The starting design is a nanobody modelled against a plasmid stabilization protein from Alphaproteobacteria. All structures and binding effects described here are computed, and none is measured.

Target: MTTPLPVIITPNAADDLTASWTYLRDRNPRAADEWLAGIRDTILDLGTMPEAHPIAPESREFDLAVRRALYGKATRWRIYFAVIDGAVRVLHVRHGRRSDWQP

Starting nanobody: EVQLVESGGGVVQPGGSLRLSCAASGSTSGISSMYWYRQAAGIERELIATISRRGDTKYVDSVKGRFTISRDNSENTMYLQMNSLRAEDTGLYYCAAFYVYRTDFGVYWGQGTLVTVSS

Predicted starting complex, target first:
Amino acid sequence: MTTPLPVIITPNAADDLTASWTYLRDRNPRAADEWLAGIRDTILDLGTMPEAHPIAPESREFDLAVRRALYGKATRWRIYFAVIDGAVRVLHVRHGRRSDWQP
Amino acid sequence: EVQLVESGGGVVQPGGSLRLSCAASGSTSGISSMYWYRQAAGIERELIATISRRGDTKYVDSVKGRFTISRDNSENTMYLQMNSLRAEDTGLYYCAAFYVYRTDFGVYWGQGTLVTVSS
Repeated sequence: MTTPLPVIITPNAADDLTASWTYLRDRNPRAADEWLAGIRDTILDLGTMPEAHPIAPESREFDLAVRRALYGKATRWRIYFAVIDGAVRVLHVRHGRRSDWQP
Repeated sequence: EVQLVESGGGVVQPGGSLRLSCAASGSTSGISSMYWYRQAAGIERELIATISRRGDTKYVDSVKGRFTISRDNSENTMYLQMNSLRAEDTGLYYCAAFYVYRTDFGVYWGQGTLVTVSS
């Protein structure tokens, strides 16, 4: 373990983060702030040993090792990412219910 | 590294109009959705309108048909056109922006501009 890989948030993941924060903020401003700080830390940590995270079941539908990290109470937030060209690319951020991501 | 500055607030009579502006400066290429919130005395800040990077808009029911959110990405400025103002629209109006650039993401808030609707 040396230098973490860079972590890049793709446009789809940026939209997911934006929509998720907006939804949470409308319901509980304090929880949204805590969520934002915590998920940011979780995403940044993906650059360290990214292949230690399990391959997501959805990965078998693509020629790509899509991995999944969990965040939050009861680990309901799912962060989908892949290692591509020496970087961790965050592909989607989904709430555990009805996770429908597309490449 | 992003600063948001609201302007355009003031005193107006019921039925009047105001146009608020939110100018963004700094590292603005990472700005995604932008928002208008308002805060009346003694209550929590409420979301009233949002606009995505692509220009998709949403409004709460209490302002639909009266307020229009827009953005000019070339000038890094968001606007709120407020028509048919009512006393209940009185409050401090904040802009906010969700920011995503590389590994950095978060929310930036302006300092607010006061709108007073009084007879």

The nanobody's CDR3 loop lies across the target's helices and reaches a strand at target V7 and I9. CDR1 meets target T18, W21 and T22, while the binder's framework residues Y37 and W109 rest against target R25. Numbering is sequential along each chain, not by an antibody scheme. Every swap is in the binder, and each mutant is compared with its parent, the best design so far.

Q: In CDR3, T103 touches target V7 and L44. What does T103→A do?

A: It gives a better predicted binder, which becomes the parent. A103 keeps only the V7 contact, so threonine's hydroxyl and extra bulk seem unnecessary at this nonpolar spot.

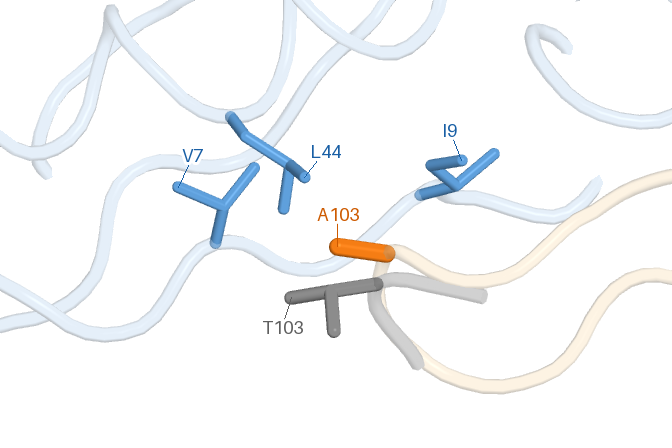
T103→A beside target V7, I9 and L44, with the old side chain gray, the new one orange and target residues blue. Here and below, any dashes link polar atoms that lie close in one sampled model; the text follows the consensus of the predictions, so the two can differ.

Q: F105 nestles among target I9, L17, L36, I39, R40 and I43, and its backbone hydrogen-bonds to R40. How does F105→P fare?

A: This mutant is a far poorer predicted binder, with no reliable placement on the target. Proline probably fills little of the hydrophobic pocket and also constrains the loop's backbone.

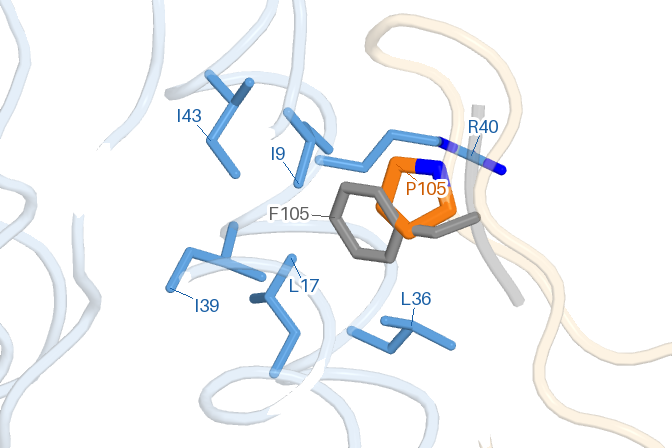
F105→P among target I9, L17, L36, I39, R40 and I43.

Q: In the parent, S32 of CDR1 only grazes target T18. What comes of S32→N?

A: A far better predicted binder results, and the swap is kept. N32 lies against target T18 and hydrogen-bonds to both it and D15. The longer amide likely reaches polar partners that serine cannot engage together.

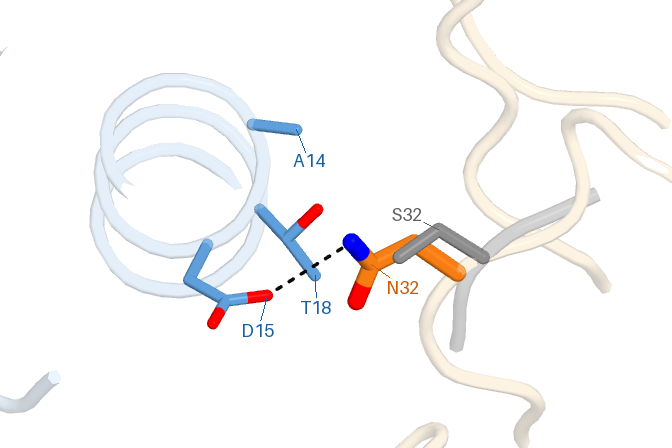
S32→N near target A14, D15 and T18.

Q: V100 sits against target I9 and A14. What happens with V100→L?

A: The mutant is a much poorer predicted binder. Leucine touches the same residues, but binder N32 loses its hold on target D15 and T18. The larger side chain may push CDR1 out of position.

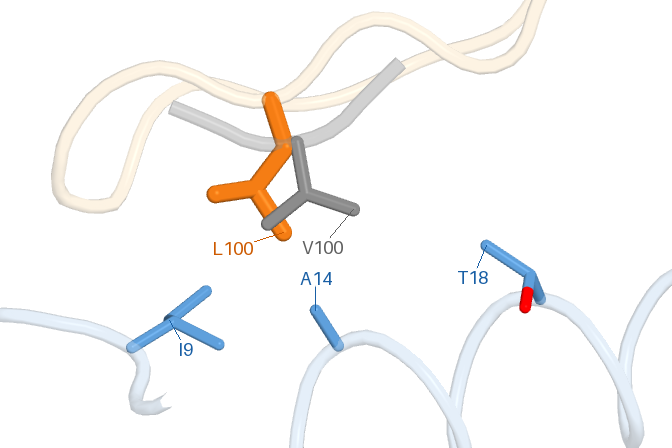
V100→L with target I9, A14 and T18.

Q: F98 contacts target L17, T18, W21 and L36, A103 meets target V7 through side chain and backbone, and F105 fills its pocket. What about F98→I/A103→K/F105→E?

A: It is a far poorer predicted binder and cannot be positioned with confidence. Losing both rings and bringing charge into a hydrophobic pocket are plausible causes, though the swaps cannot be judged separately.

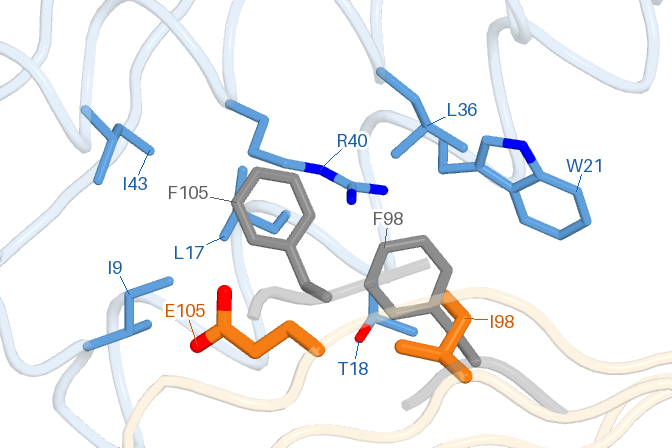
F105→E and F98→I laid onto the parent's pose, near target L17, W21, L36 and R40.

Q: S33 brushes target T18, A103 adjoins target V7, and D104 forms a salt bridge with target R40. How does S33→A/A103→G/D104→F compare?

A: The result is a better predicted binder, and all three swaps carry forward. A33 still brushes T18, G103 keeps just the backbone hydrogen bond to V7, and F104 has no stable partner. Binder N32 also loses its packing against T18. These contacts do not explain the gain.

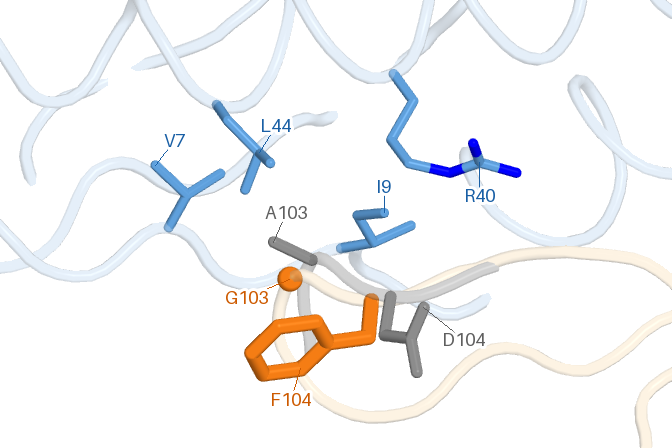
A103→G and D104→F with target V7, I9, R40 and L44.

Q: Y35 leans on target W21 and T22 and hydrogen-bonds to the latter. What does Y35→H change?

A: It makes a poorer predicted binder. Histidine only skims target T18, W21 and T22, probably because it is too short to reproduce tyrosine's packing and hydrogen bond.

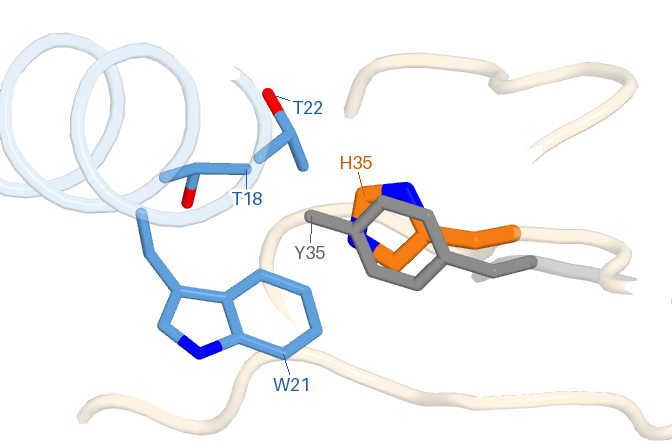
Y35→H beside target T18, W21 and T22.

Q: N32 hydrogen-bonds to target A14, D15 and T18, R53 in CDR2 forms a salt bridge with D15, and R102 pairs backbones with target I9. What follows from N32→D/R53→G/R102→N?

A: This combination is a far poorer predicted binder. N102 preserves the pairing, but the salt bridge is gone, and D32 bonds only to T18 while sitting near the negative D15. Repulsion likely contributes, perhaps compounded by the missing arginine.

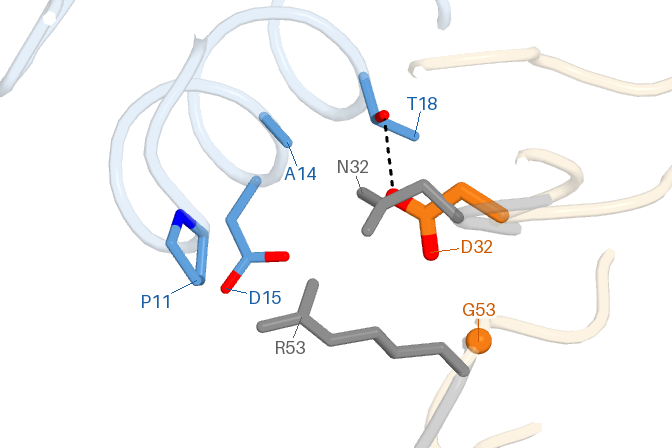
N32→D and R53→G near target P11, A14, D15 and T18.

Q: Given R102's backbone hydrogen bond to target I9, what does R102→Y do?

A: Predicted binding stays about the same, so the parent stands. Tyrosine makes the same bond, which needs no side-chain atoms.

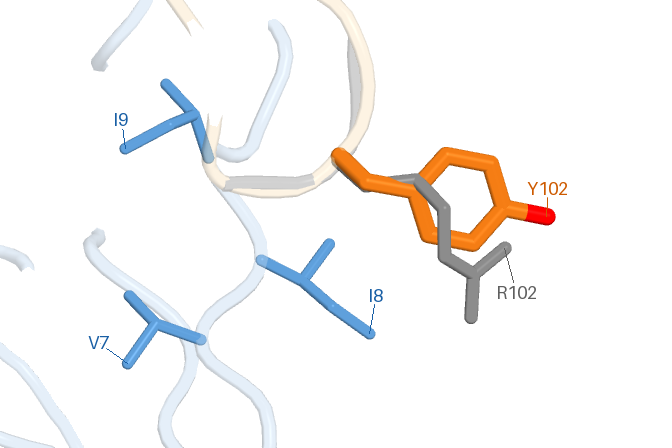
R102→Y along target V7, I8 and I9.

Q: A33 lightly touches target T18, R53 pairs with target D15, and G103 bonds to the backbone of target V7. Where does A33→N/R53→N/G103→S land?

A: It comes out a poorer predicted binder. N33 now presses on T18 and S103 on V7, but the salt bridge and backbone bond disappear. Weaker pairing with the strand may matter, although no swap is isolated.

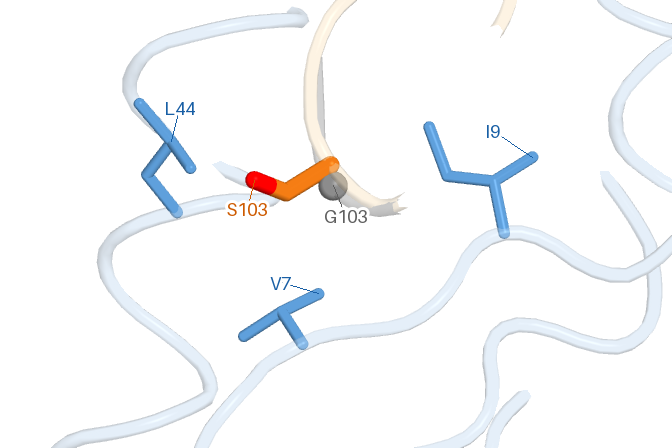
G103→S beside target V7, I9 and L44.

Q: What of R102→L, where arginine holds target I9 through the main chain?

A: The mutant is a comparable predicted binder and is not adopted. Leucine retains the bond, suggesting that the positive charge adds little here.

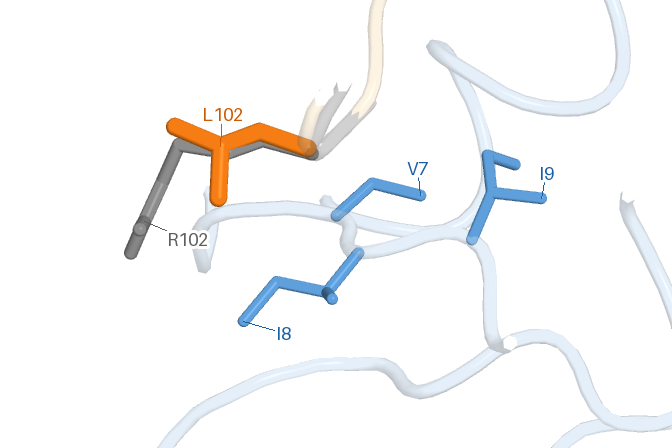
R102→L along target V7, I8 and I9.

Q: And R102→S, at that same backbone contact with target I9?

A: Again predicted binding hardly moves, and arginine stays. Serine keeps the bond too, so side-chain size seems unimportant.

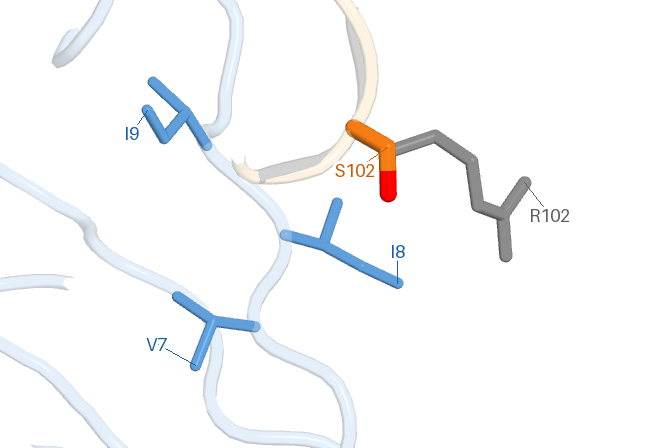
R102→S along target V7, I8 and I9.

Q: F98 lies among target L17, T18, W21 and L36. How does F98→Q turn out?

A: Glutamine yields a far poorer predicted binder, with no dependable bound arrangement. A polar amide is presumably a bad substitute for a ring on this largely hydrophobic patch.

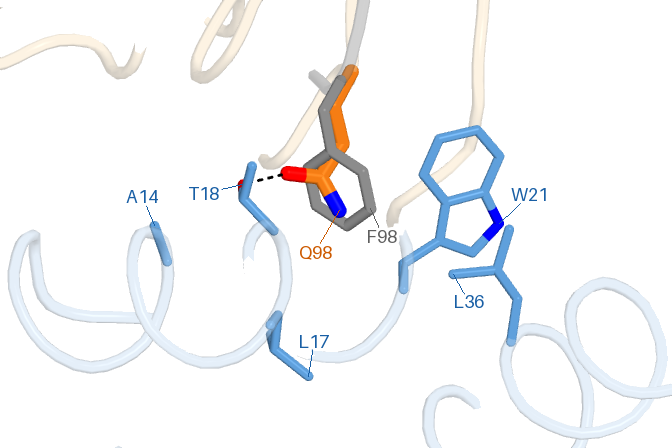
F98→Q among target A14, L17, T18, W21 and L36.

Q: N32 bonds to target A14, D15 and T18, while F98 and F105 cover the surface around target L17 and L36. What does N32→L/F98→L/F105→S bring?

A: This is a much poorer predicted binder, and its position is uncertain. Leucine cannot make the amide's hydrogen bonds and both rings are gone, so several losses probably add up.

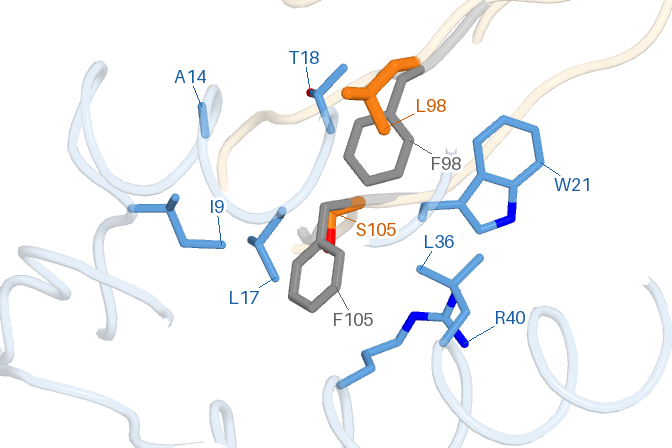
F105→S and F98→L laid onto the parent's pose, near target I9, L17, W21 and L36.

Q: R53 bridges to target D15, G103 pairs with target V7, and F105 occupies the hydrophobic pocket. What is the effect of R53→N/G103→A/F105→V?

A: The mutant is about as good a predicted binder as the parent, which is retained. N53 loses the bridge, and A103 adds packing on V7 while keeping its backbone bond. V105 touches target L36 and preserves the backbone bond to target R40. A smaller hydrophobic residue thus appears tolerable at 105, at least in this combination.

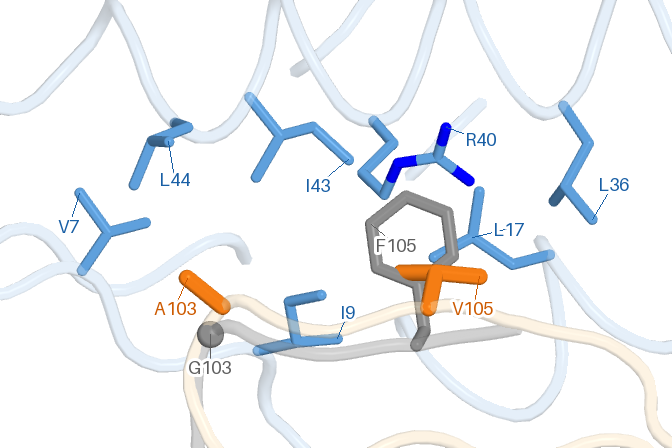
F105→V and G103→A with target V7, I9, L17, L36 and R40.

Q: Y35 meets target W21 and T22, R102 pairs with target I9, and F105 sits in its pocket. How does Y35→T/R102→Y/F105→E do?

A: It is a far poorer predicted binder, and no convincing complex emerges. Since R102→Y alone changes little, the likely causes are a buried charge at 105, lost reach at 35, or both.

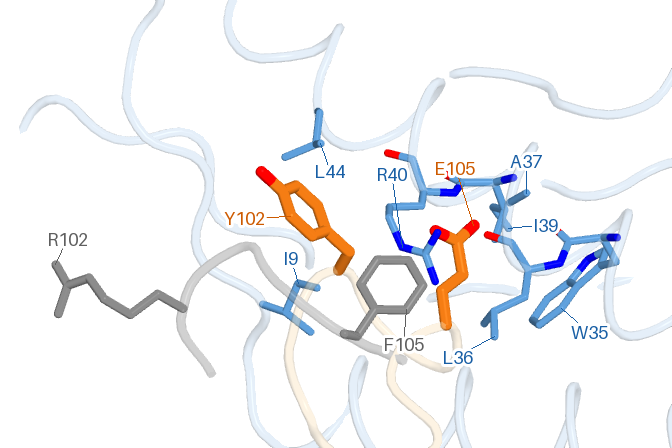
F105→E and R102→Y laid onto the parent's pose, near target I9, L36, I39 and R40.

Q: R54 in CDR2 also forms a salt bridge with target D15. What happens with R54→G?

A: Predicted binding is essentially unchanged, and the parent remains. Glycine makes no lasting contact, but binder N32 and R53 may already satisfy D15.

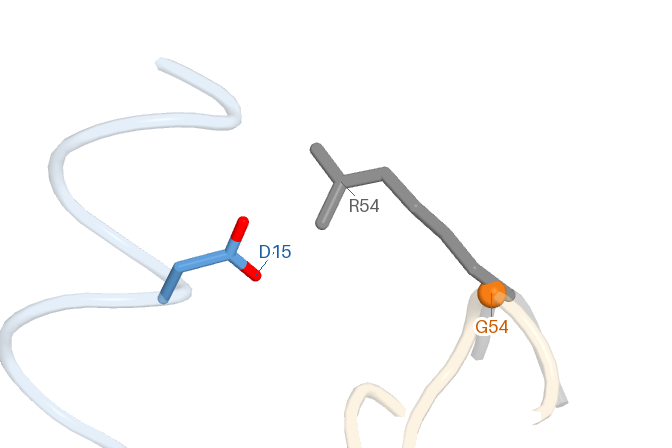
R54→G near target D15.

The best design overall is S32→N/S33→A/T103→G/D104→F, a far better predicted binder than the start, with a confidently modelled interface.

Its sequence: EVQLVESGGGVVQPGGSLRLSCAASGSTSGINAMYWYRQAAGIERELIATISRRGDTKYVDSVKGRFTISRDNSENTMYLQMNSLRAEDTGLYYCAAFYVYRGFFGVYWGQGTLVTVSS

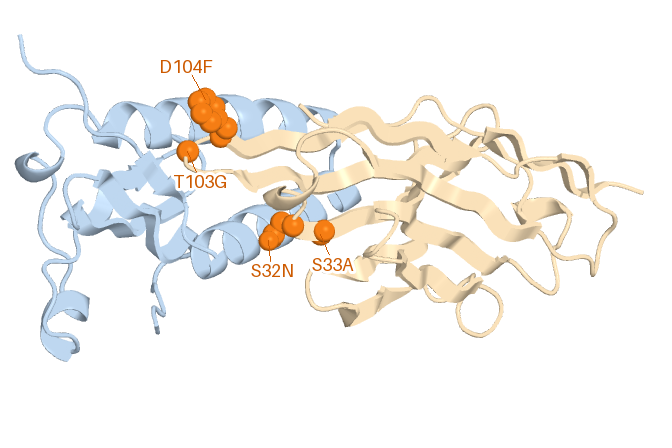
The final complex, with the target pale blue, the binder pale orange and side chains that differ from the start as orange spheres.

Against this target, the predictions favor a hydrophobic CDR3 core flanked by well-placed hydrogen bonds. Binder F98 covers the patch around target L17 and W21, and F105 fills the adjoining pocket, where valine is tolerated in one combination. In CDR1, asparagine at 32 suits target D15 and T18, and tyrosine at 35 suits target W21 and T22.

Along the target's strand, backbone pairing seems to count most: binder position 102 accepts varied side chains, while the best mutants carry glycine or alanine at 103. The salt bridges from binder 53, 54 and 104 each appear dispensable in some setting. The predictions disfavor glutamine at 98, proline at 105, leucine at 100 and histidine at 35. On the weaker evidence of combined swaps, they also argue against polar or charged residues at 105 and a negative charge beside target D15.